# A minibinder against an archaeal glutathione S-transferase

The target is an archaeal glutathione S-transferase: MYRLIYFSSAGRAEAIRIALDISNLPWENVIVDFSEYSEMRDSKKLPWGLLPALETPSGILSESSAILRYIGNMTFLNPDDEWLAAKVDECLDAISDMSNILTETFRINDVDEKISARKILVSPGGKLSKSYDIFCEKLENSKTGWIAGTEKPSIADIRLFSDCFGLVSGNYDGIDTSLIDGRDILLDFHSRVSSIPEIYSRYKDMKEDSIRWVYCPDAFTK

The starting minibinder: MEKLSKENRANMESLAKLLLEGGEGDFPAIQEQVDLSSIIHQYKDELVEIFKENGRDFEEELKKIF

Co-folded model of the target and the binder:
Amino acid sequence: MYRLIYFSSAGRAEAIRIALDISNLPWENVIVDFSEYSEMRDSKKLPWGLLPALETPSGILSESSAILRYIGNMTFLNPDDEWLAAKVDECLDAISDMSNILTETFRINDVDEKISARKILVSPGGKLSKSYDIFCEKLENSKTGWIAGTEKPSIADIRLFSDCFGLVSGNYDGIDTSLIDGRDILLDFHSRVSSIPEIYSRYKDMKEDSIRWVYCPDAFTK
Amino acid sequence: MEKLSKENRANMESLAKLLLEGGEGDFPAIQEQVDLSSIIHQYKDELVEIFKENGRDFEEELKKIF
């Protein structure tokens, strides 16, 4: 019934895939290659010309944060309380800002220049390193242990898990697991999220996956 | 790494088709969403082989794009 359309990568779709797995919604993971994407774009099937896109009974929805909010509102992953829901939205926007620090480097065509730019971002005082510092501080100060202060994990925790560990998967030249070294609060967060039953079931056998190994419950343990 | 080379060969053939035959606007739209030059760098050996199978020189074709 629901069909999530994206490339084979984790990227902007992985948090949505996790949220759909936790939901009771019937869904299909539709993987497209670059030629199939080009055909969809040219035929104007995509509302804003980009992926991910979610096919629903009501039509096609795009924009990864909007899709995630839509799923969260149909499930326990977004709170009913207006203030808490606003705090979840705030976190989603802040996580998108963090991920956009990386995606701004996609336009650098020379690989050596791209790597150099990324090395600056992840160095002490660099923009990406500072963003990780902020999320670590917020997790540390959270009374519930969840990024938006909800009693249970929300779509913000799923998005944080997907994006901050996805960045260190080895998929982005110049960025490796050293970005999360010594960030014990973030590693604790990883352990707590990856132990959620539906998430555990999704990733427990993916240790050899070239992208999703970072989501395995034992990814960063001895 | 050898384990990372388990990527689908069909995905690399699709990328090669984009690089050789992409229409106006295809490359910028994909680059906005995907770390395209890093993927090309990571899978250079596979792409060189695919280009060779299509009678094309990888380095020459890449210069036309970048």
């Amino acid at each position: 019934m629901y069909r999530l359309i994206y490339f084979s990568s984790a990227g902007r779709a992985e948090a949505i895939r996790i949220a759909l797995d936790i939901s009771n919604l019937p869904w299909e993971n539709v993987i497209v290659d670059f030629s199939e994407y080009s055909e969809m774009r040219d035929s104007k099937k995509l509302p804003w010309g980009l992926l991910p896109a979610l096919e629903t009974p009501s039509g096609i929805l795009s924009e990864s944060s909007a899709i995630l909010r839509y799923i969260g509102n149909m499930t326990f992953l977004n709170p009913d309380d207006e203030w808490l829901a606003a705090k979840v939205d705030e976190c989603l926007d802040a996580i998108s800002d963090m991920s956009n620090i990386l995606t701004e480097t996609f336009r650098i065509n020379d690989v050596d220049e791209k790597i150099s730019a990324r090395k600056i971002l992840v160095s002490p005082g660099g923009k990406l390193s500072k963003s990780y510092d902020i999320f670590c501080e917020k997790l540390e100060n959270s009374k519930t242990g969840w990024i938006a202060g909800t009693e249970k994990p929300s779509i913000a925790d799923i998005r944080l898990f997907s994006d901050c560990f996805g960045l260190v998967s080895g998929n982005y030249d110049g960025i490796d697991t050293s970005l999360i070294d010594g960030r014990d609060i973030l590693l604790d967060f990883h352990s707590r999220v990856s132990s959620i039953p539906e998430i555990y079931s999704r990733y427990k056998d993916m240790k050899e996956d070239s992208i999703r190994w970072v989501y395995c419950p034992d990814a960063f343990t001895k | 790494m050898e384990k990372l080379s388990k990527e689908n060969r069909a995905n690399m053939e699709s990328l090669a088709k984009l690089l050789l035959e992409g229409g106006e606007g295809d490359f910028p739209a994909i680059q906005e969403q995907v770390d395209l030059s890093s993927i090309i760098h990571q899978y250079k050996d596979e792409l060189v082989e695919i280009f060779k199978e299509n009678g094309r020189d990888f380095e020459e074709e890449l210069k036309k794009i970048f």

All structures and effects on binding here are computed, not measured, and may be mistaken.

## The central loop and helix 2

Round 1 makes Lys17Leu and Asp35Thr. Binder Lys17, in helix 1, grazes target Ser35, while Asp35, in the central loop, forms salt bridges with target Lys114 and Arg118 and rests against Phe106 and Tyr172. By the model, the variant is far less likely to bind. No reliable pose emerges, but threonine's lack of charge is a plausible cause.

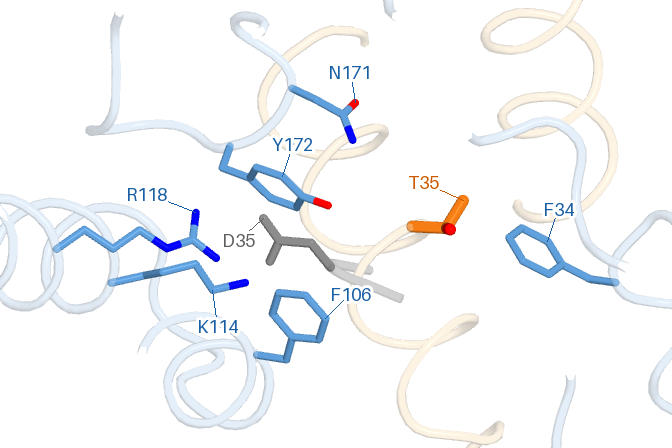
Asp35Thr laid onto the earlier pose near target Lys114 and Arg118, with the old side chain gray, the new one orange and target residues blue. Here and below, any dashes link polar atoms that lie close in one sampled model; a bond that most other predictions lack is treated as absent in the text.

Round 2 pairs Asp35Leu with Asp26Glu in helix 2, where the aspartate hydrogen-bonds to target Ser38, close to the like-charged Asp42. Predicted binding again becomes far less likely, with no dependable pose. Removal of the Asp35 carboxylate is the common thread, though neither round isolates it.

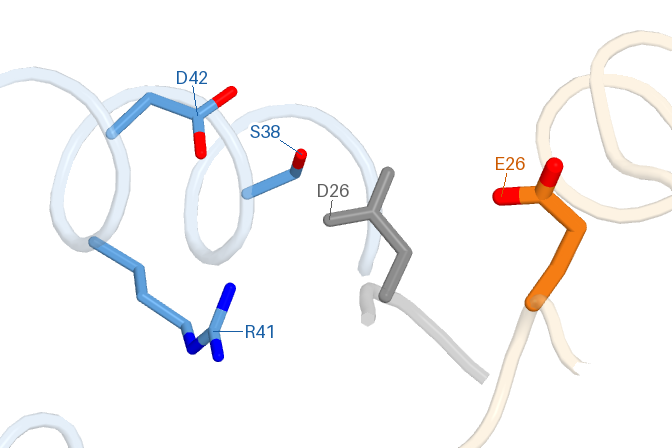
Asp26Glu laid onto the earlier pose beside target Ser38, Arg41 and Asp42.

Round 3 tries Ala29Gln and Glu32Met in helix 2. Ala29 sits against target Tyr37 and Arg41; Glu32 only brushes target Arg12, Leu50 and Phe106. The modelled chance of binding hardly moves, so the start remains the incumbent. Both new side chains make glancing contacts, probably too light to add much.

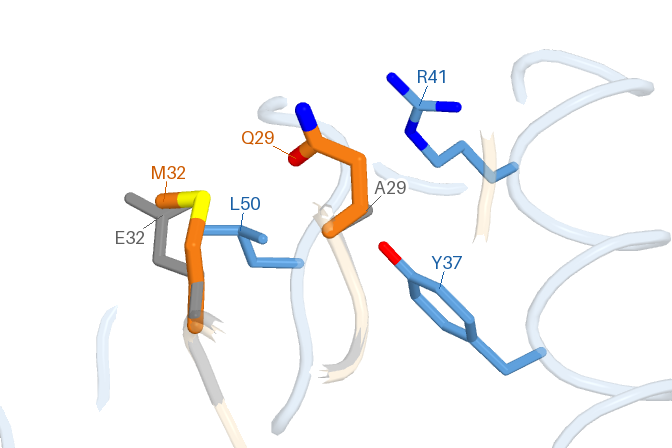
Ala29Gln and Glu32Met with target Tyr37, Arg41 and Leu50.

## The chain ends

Round 4 combines Lys6Gly, at a helix 1 position with no steady target contact, and Phe66Leu, whose terminal ring lies against target Asn109. The model finds this design more likely to bind, and it becomes the incumbent. Both new residues touch the target only lightly, but binder Glu7 now meets target Ser9 and Ile211, and binder Asn11 meets target Phe34. Helix 1 may be seating better.

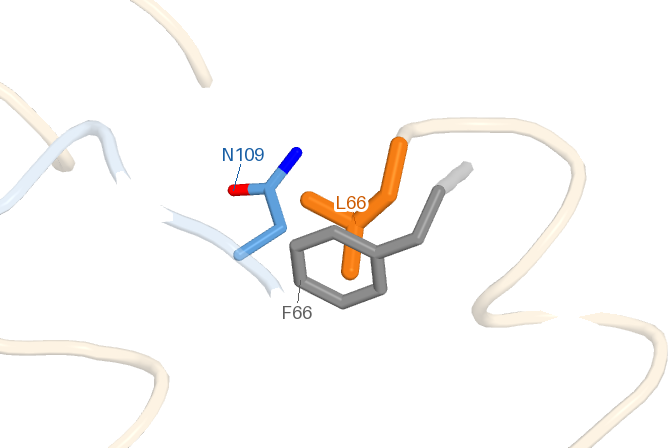
Phe66Leu beside target Asn109.

## Around target Phe7 and Phe34, and along helix 3

Round 5 introduces Asn11Trp, Glu32Arg and Gln33Val. Asn11 leans on target Phe34 and Glu32 is peripheral, while Gln33 contacts target Phe7 and Leu50 and hydrogen-bonds to Tyr37 and the Leu51 backbone. Binding is predicted to be much less likely. The tryptophan reaches target Phe7, Ser9 and Phe34, but binder Glu7 loses packing, and valine cannot make glutamine's hydrogen bonds. Either loss could matter.

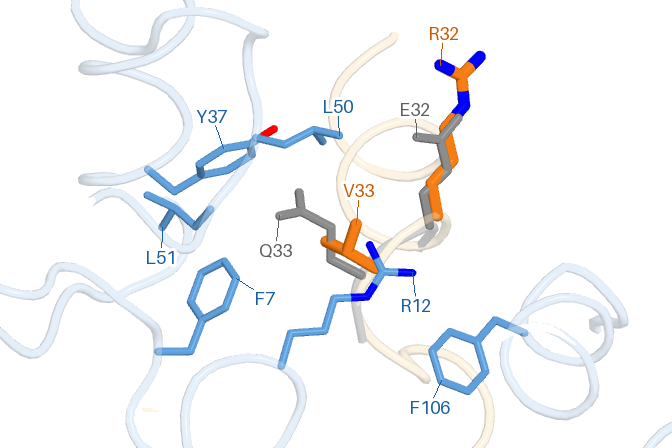
Gln33Val and Glu32Arg among target Arg12, Tyr37, Leu51 and Phe106.

Round 6 changes that glutamine with Gln33Lys and adds His41Arg, where helix 3 touches target Val111. The model rates binding far less likely and cannot place the binder confidently. Lysine adds charge and cannot accept a hydrogen bond, so it may suit the amide's site poorly.

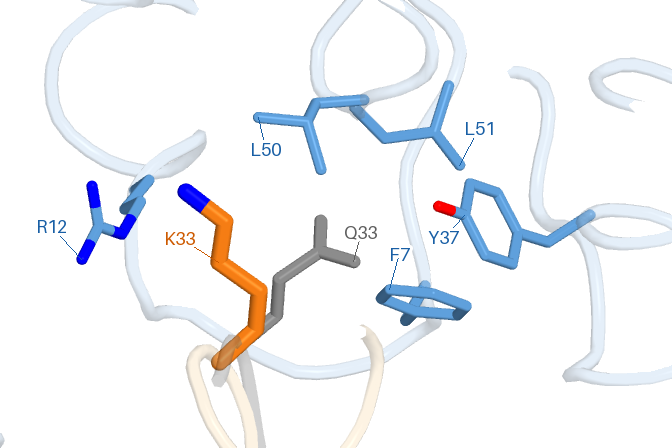
Gln33Lys with target Phe7, Arg12, Tyr37 and Leu51.

Round 7 makes Ser14Thr and His41Asn. Ser14 nestles against target Asp33 and Phe34, bonding to the latter's backbone; His41 supplies the contact with target Val111. This pair is much less likely to bind in the model and has no trustworthy pose. Threonine's extra methyl may crowd a close fit, though the asparagine could contribute.

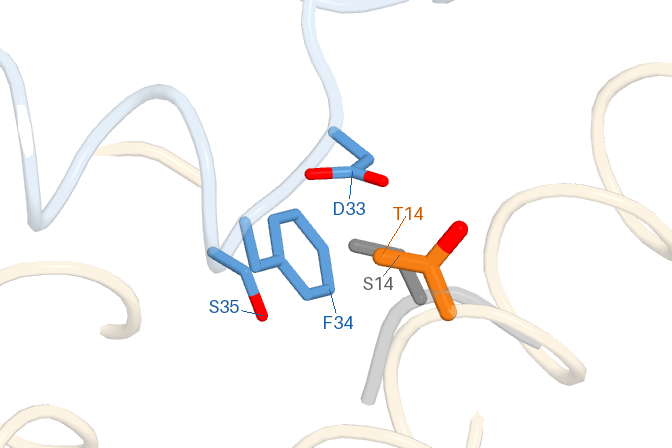
Ser14Thr beside target Asp33, Phe34 and Ser35.

Round 8 replaces the salt-bridging aspartate through Asp35Pro and repeats His41Arg. Binding is computed to be less likely. Proline touches target Tyr172 but forms neither salt bridge, the probable cost. Arginine still reaches target Val111, hinting that Gln33Lys is the larger problem in round 6.

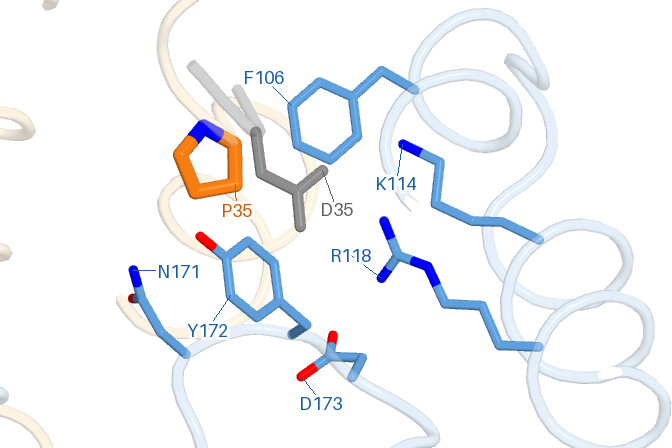
Asp35Pro with target Lys114, Arg118 and Tyr172.

Round 9 couples Val34Lys, at a loop residue lying on target Phe7 and Phe34, with His41Phe beside target Val111. The predicted likelihood of binding falls steeply, and the pose is uncertain. Putting a charge against two aromatic rings is plausibly expensive.

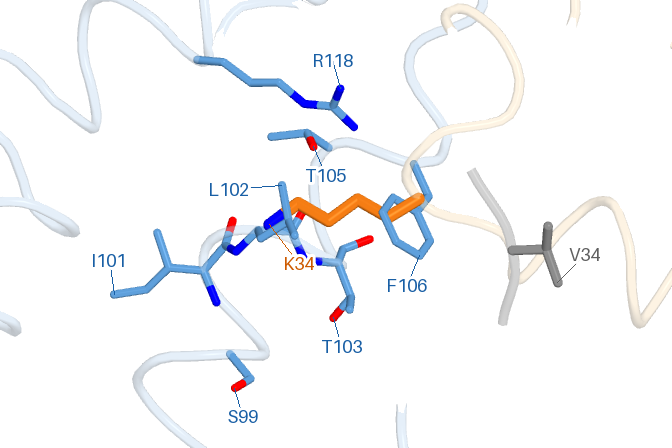
Val34Lys laid onto the earlier pose, with target Leu102, Phe106 and Arg118.

Round 10 tests Asn11Arg and Asp26Val. In the incumbent, Asn11 touches target Phe34, and Asp26 bonds to target Ser38 and pairs with Arg41. The variant is less likely to bind, by the model. The arginine finds a hydrogen bond to target Ser8, but packing on target Phe34 thins and valine merely skims target Ser38. The new bond apparently cannot repay those losses.

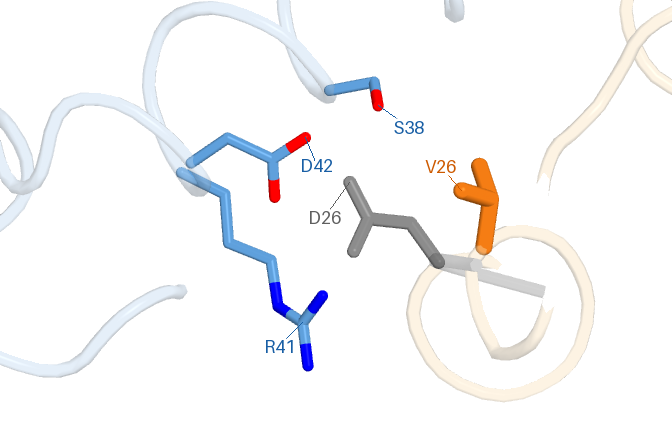
Asp26Val near target Ser38, Arg41 and Asp42.

Round 11 brings Ser5Thr and Glu32Lys. Ser5 grazes target Ser210 and Ile211, as Glu32 does target Leu50 and Phe106. The model sees binding as about equally likely, and the incumbent stays. Contacts remain faint, which may explain why even a charge reversal is tolerated.

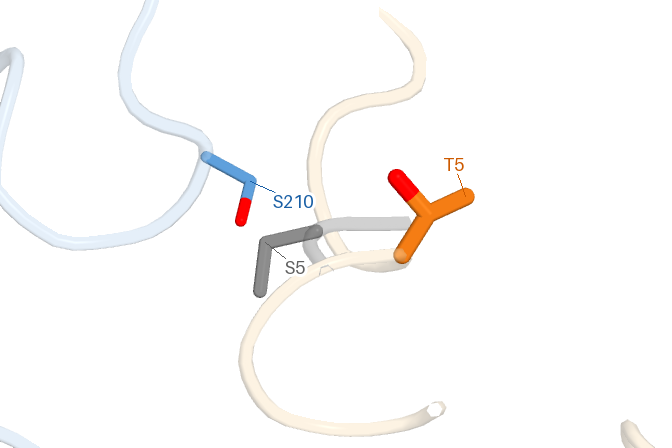
Ser5Thr beside target Ser210, with the old binder laid onto the new pose.

Round 12 applies Asn11Thr, Ser14Val and Val34Ile, all at residues touching target Phe34. Modelled binding is far less likely, with no convincing pose. Valine cannot supply serine's hydrogen bond, and the branched replacements may crowd the ring, but their effects cannot be separated.

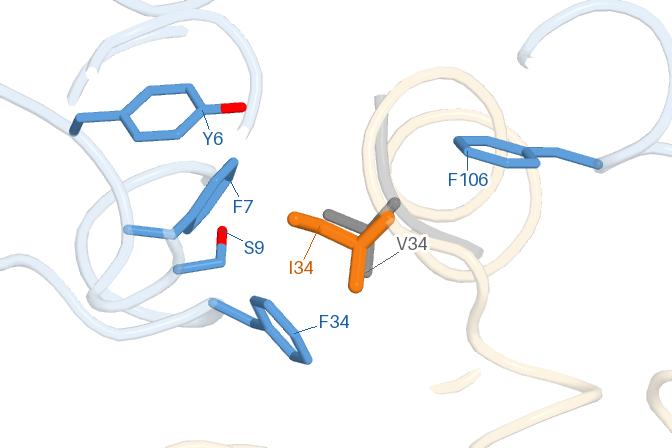
Val34Ile with target Phe7, Phe34 and Phe106.

Round 13 makes Glu7His and Ser38Lys. Glu7 lies against target Ser8, Ser9 and Ile211; binder Ser38 brushes target Lys114, Arg118 and Asp173. The model judges binding much less likely. Lysine gains a salt bridge to target Asp173 and a bond to the Gly170 backbone, yet the pose shifts, histidine makes no steady contact, and binder Ser14 loses its bond to target Phe34. The local gain seems outweighed by disruption along helix 1.

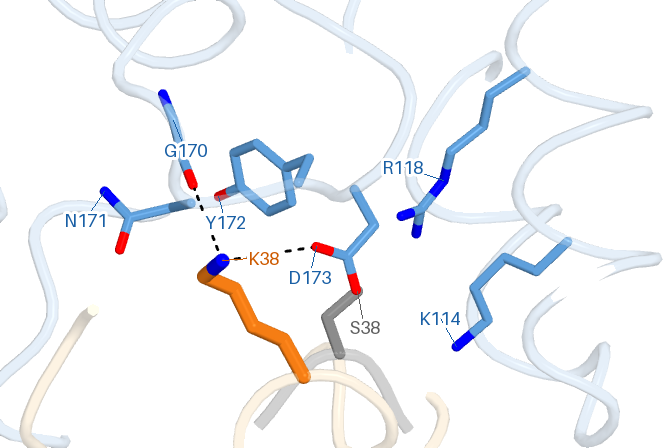
Ser38Lys with target Gly170, Asn171 and Asp173.

## The N-terminal segment and the helix faces

Round 14 joins Leu4Asn, at a loop position without steady target contact, to Ser37Val, where the helix 3 serine hydrogen-bonds to target Lys114. Binding becomes more likely in the model, and both mutations carry forward. Valine rests against target Asn109 and Lys114, asparagine grazes target Asp209 and Ser210, and binder Ser38 gains a bond to target Asp173. Together these may outweigh the lost hydroxyl.

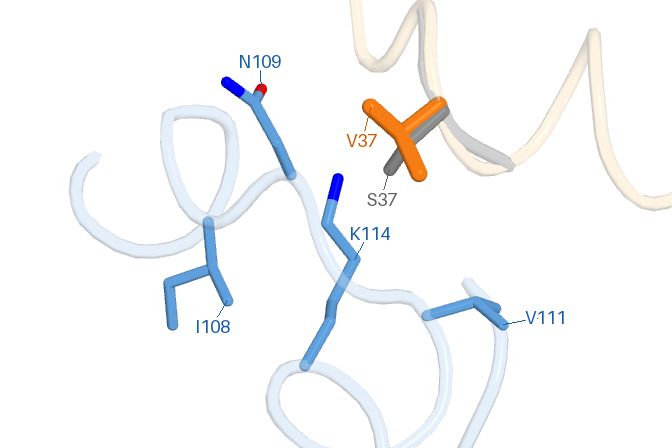
Ser37Val near target Asn109, Val111 and Lys114.

Round 15 makes Asn4Asp, Gly6Pro and Gly25Lys. Asn4 lightly touches target Asp209 and Ser210, and neither glycine has a steady partner. The result is more likely to bind by the model and takes over as incumbent. Proline settles on target Asp209, lysine forms a salt bridge with target Asp42, and the binder's first three residues gain hydrogen bonds to target Asp173 and Glu208. Proline may order the N-terminus while lysine complements an acidic neighbour, but no mutation can take sole credit.

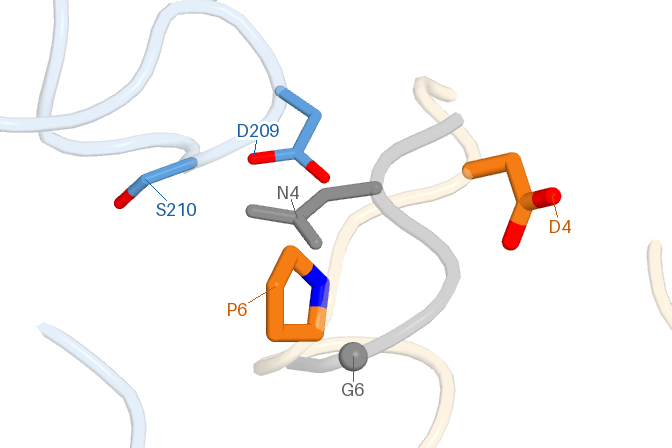
Asn4Asp and Gly6Pro near target Asp209 and Ser210, with the old binder laid onto the new pose.

Round 16 tries Glu2Lys and Leu66Phe. Glu2 touches target Asn171 and bonds through its backbone to Asp173; Leu66 skims target Asn109. The predicted chance of binding is essentially unchanged, so neither is kept. The backbone bond survives, presumably indifferent to this side-chain swap, and restored packing on target Asn109 brings no evident benefit.

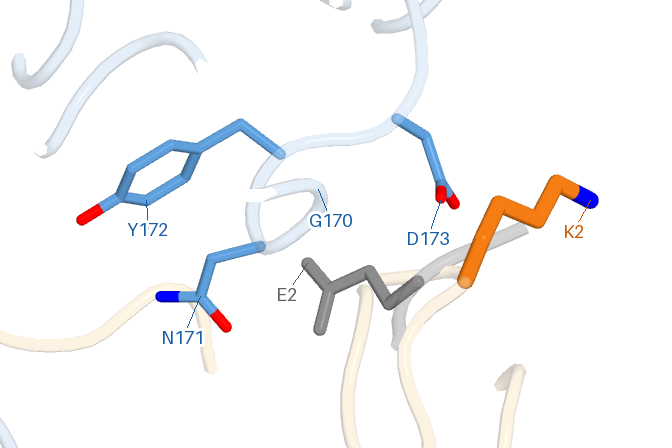
Glu2Lys beside target Asn171 and Asp173.

Round 17 introduces Ser14Tyr, at the serine bonded to target Phe34, and Glu32Tyr, at the fringe of target Leu50 and Phe106. By the model, binding is far less likely, and no pose is secure. Position 32 has tolerated other residues, whereas every variant enlarging Ser14 fares badly, suggesting a lack of room there.

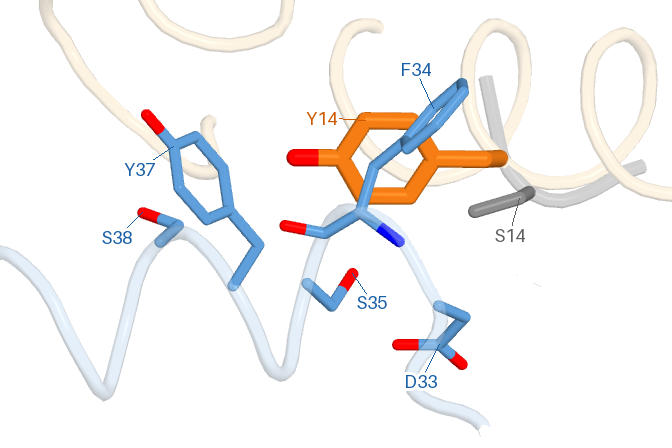
Ser14Tyr laid onto the earlier pose near target Asp33, Phe34 and Ser35.

Round 18 makes Met1Lys and Pro6Asn. The Met1 backbone bonds to target Asp173, and Pro6 rests on target Asp209. The model rates the variant less likely to bind. Neither replacement holds a steady contact, and binder Glu2 and Lys3 lose backbone bonds to the target, consistent with a loosened N-terminus.

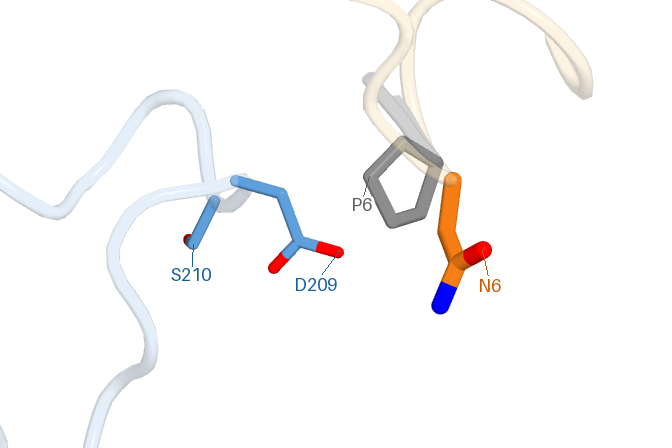
Pro6Asn near target Asp209 and Ser210.

## The whole interface

The best design comes from round 15 and carries Leu4Asp, Lys6Pro, Gly25Lys, Ser37Val and Phe66Leu relative to the start. The model places it confidently and finds it far more likely to bind than the starting design.

Its sequence: MEKDSPENRANMESLAKLLLEGGEKDFPAIQEQVDLVSIIHQYKDELVEIFKENGRDFEEELKKIL

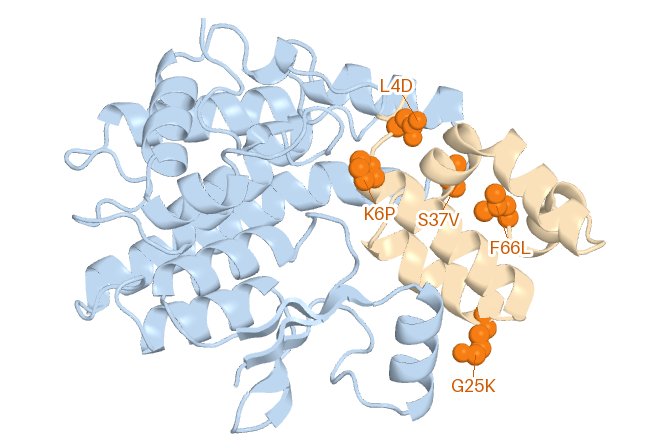
The final complex, with the target pale blue, the binder pale orange and side chains that differ from the start as orange spheres.

The predictions favor a binder that surrounds target Phe34 with hydrophobic Leu15, Leu18, Ile30, Val34 and Leu36, alongside Asn11 and a small, hydrogen-bonding Ser14. They also favor matched polar groups: an amide at binder position 33 for target Tyr37 and Leu51, a carboxylate at 35 for target Lys114 and Arg118, and another at 26 for target Ser38 and Arg41.

At the edges, they favor binder Pro6 and Glu7 against the target loop around Asp209 and Ile211, a positive residue at 25 facing target Asp42, and valine at 37 against target Asn109. Binder positions 5, 32 and 66 appear more permissive. Since mutations always come in groups here, these assignments are inferences. The changes to avoid, by the model, are enlarging Ser14, replacing Gln33, putting charge at Val34, neutralizing Asp35, and gaining a local contact at the expense of helix 1.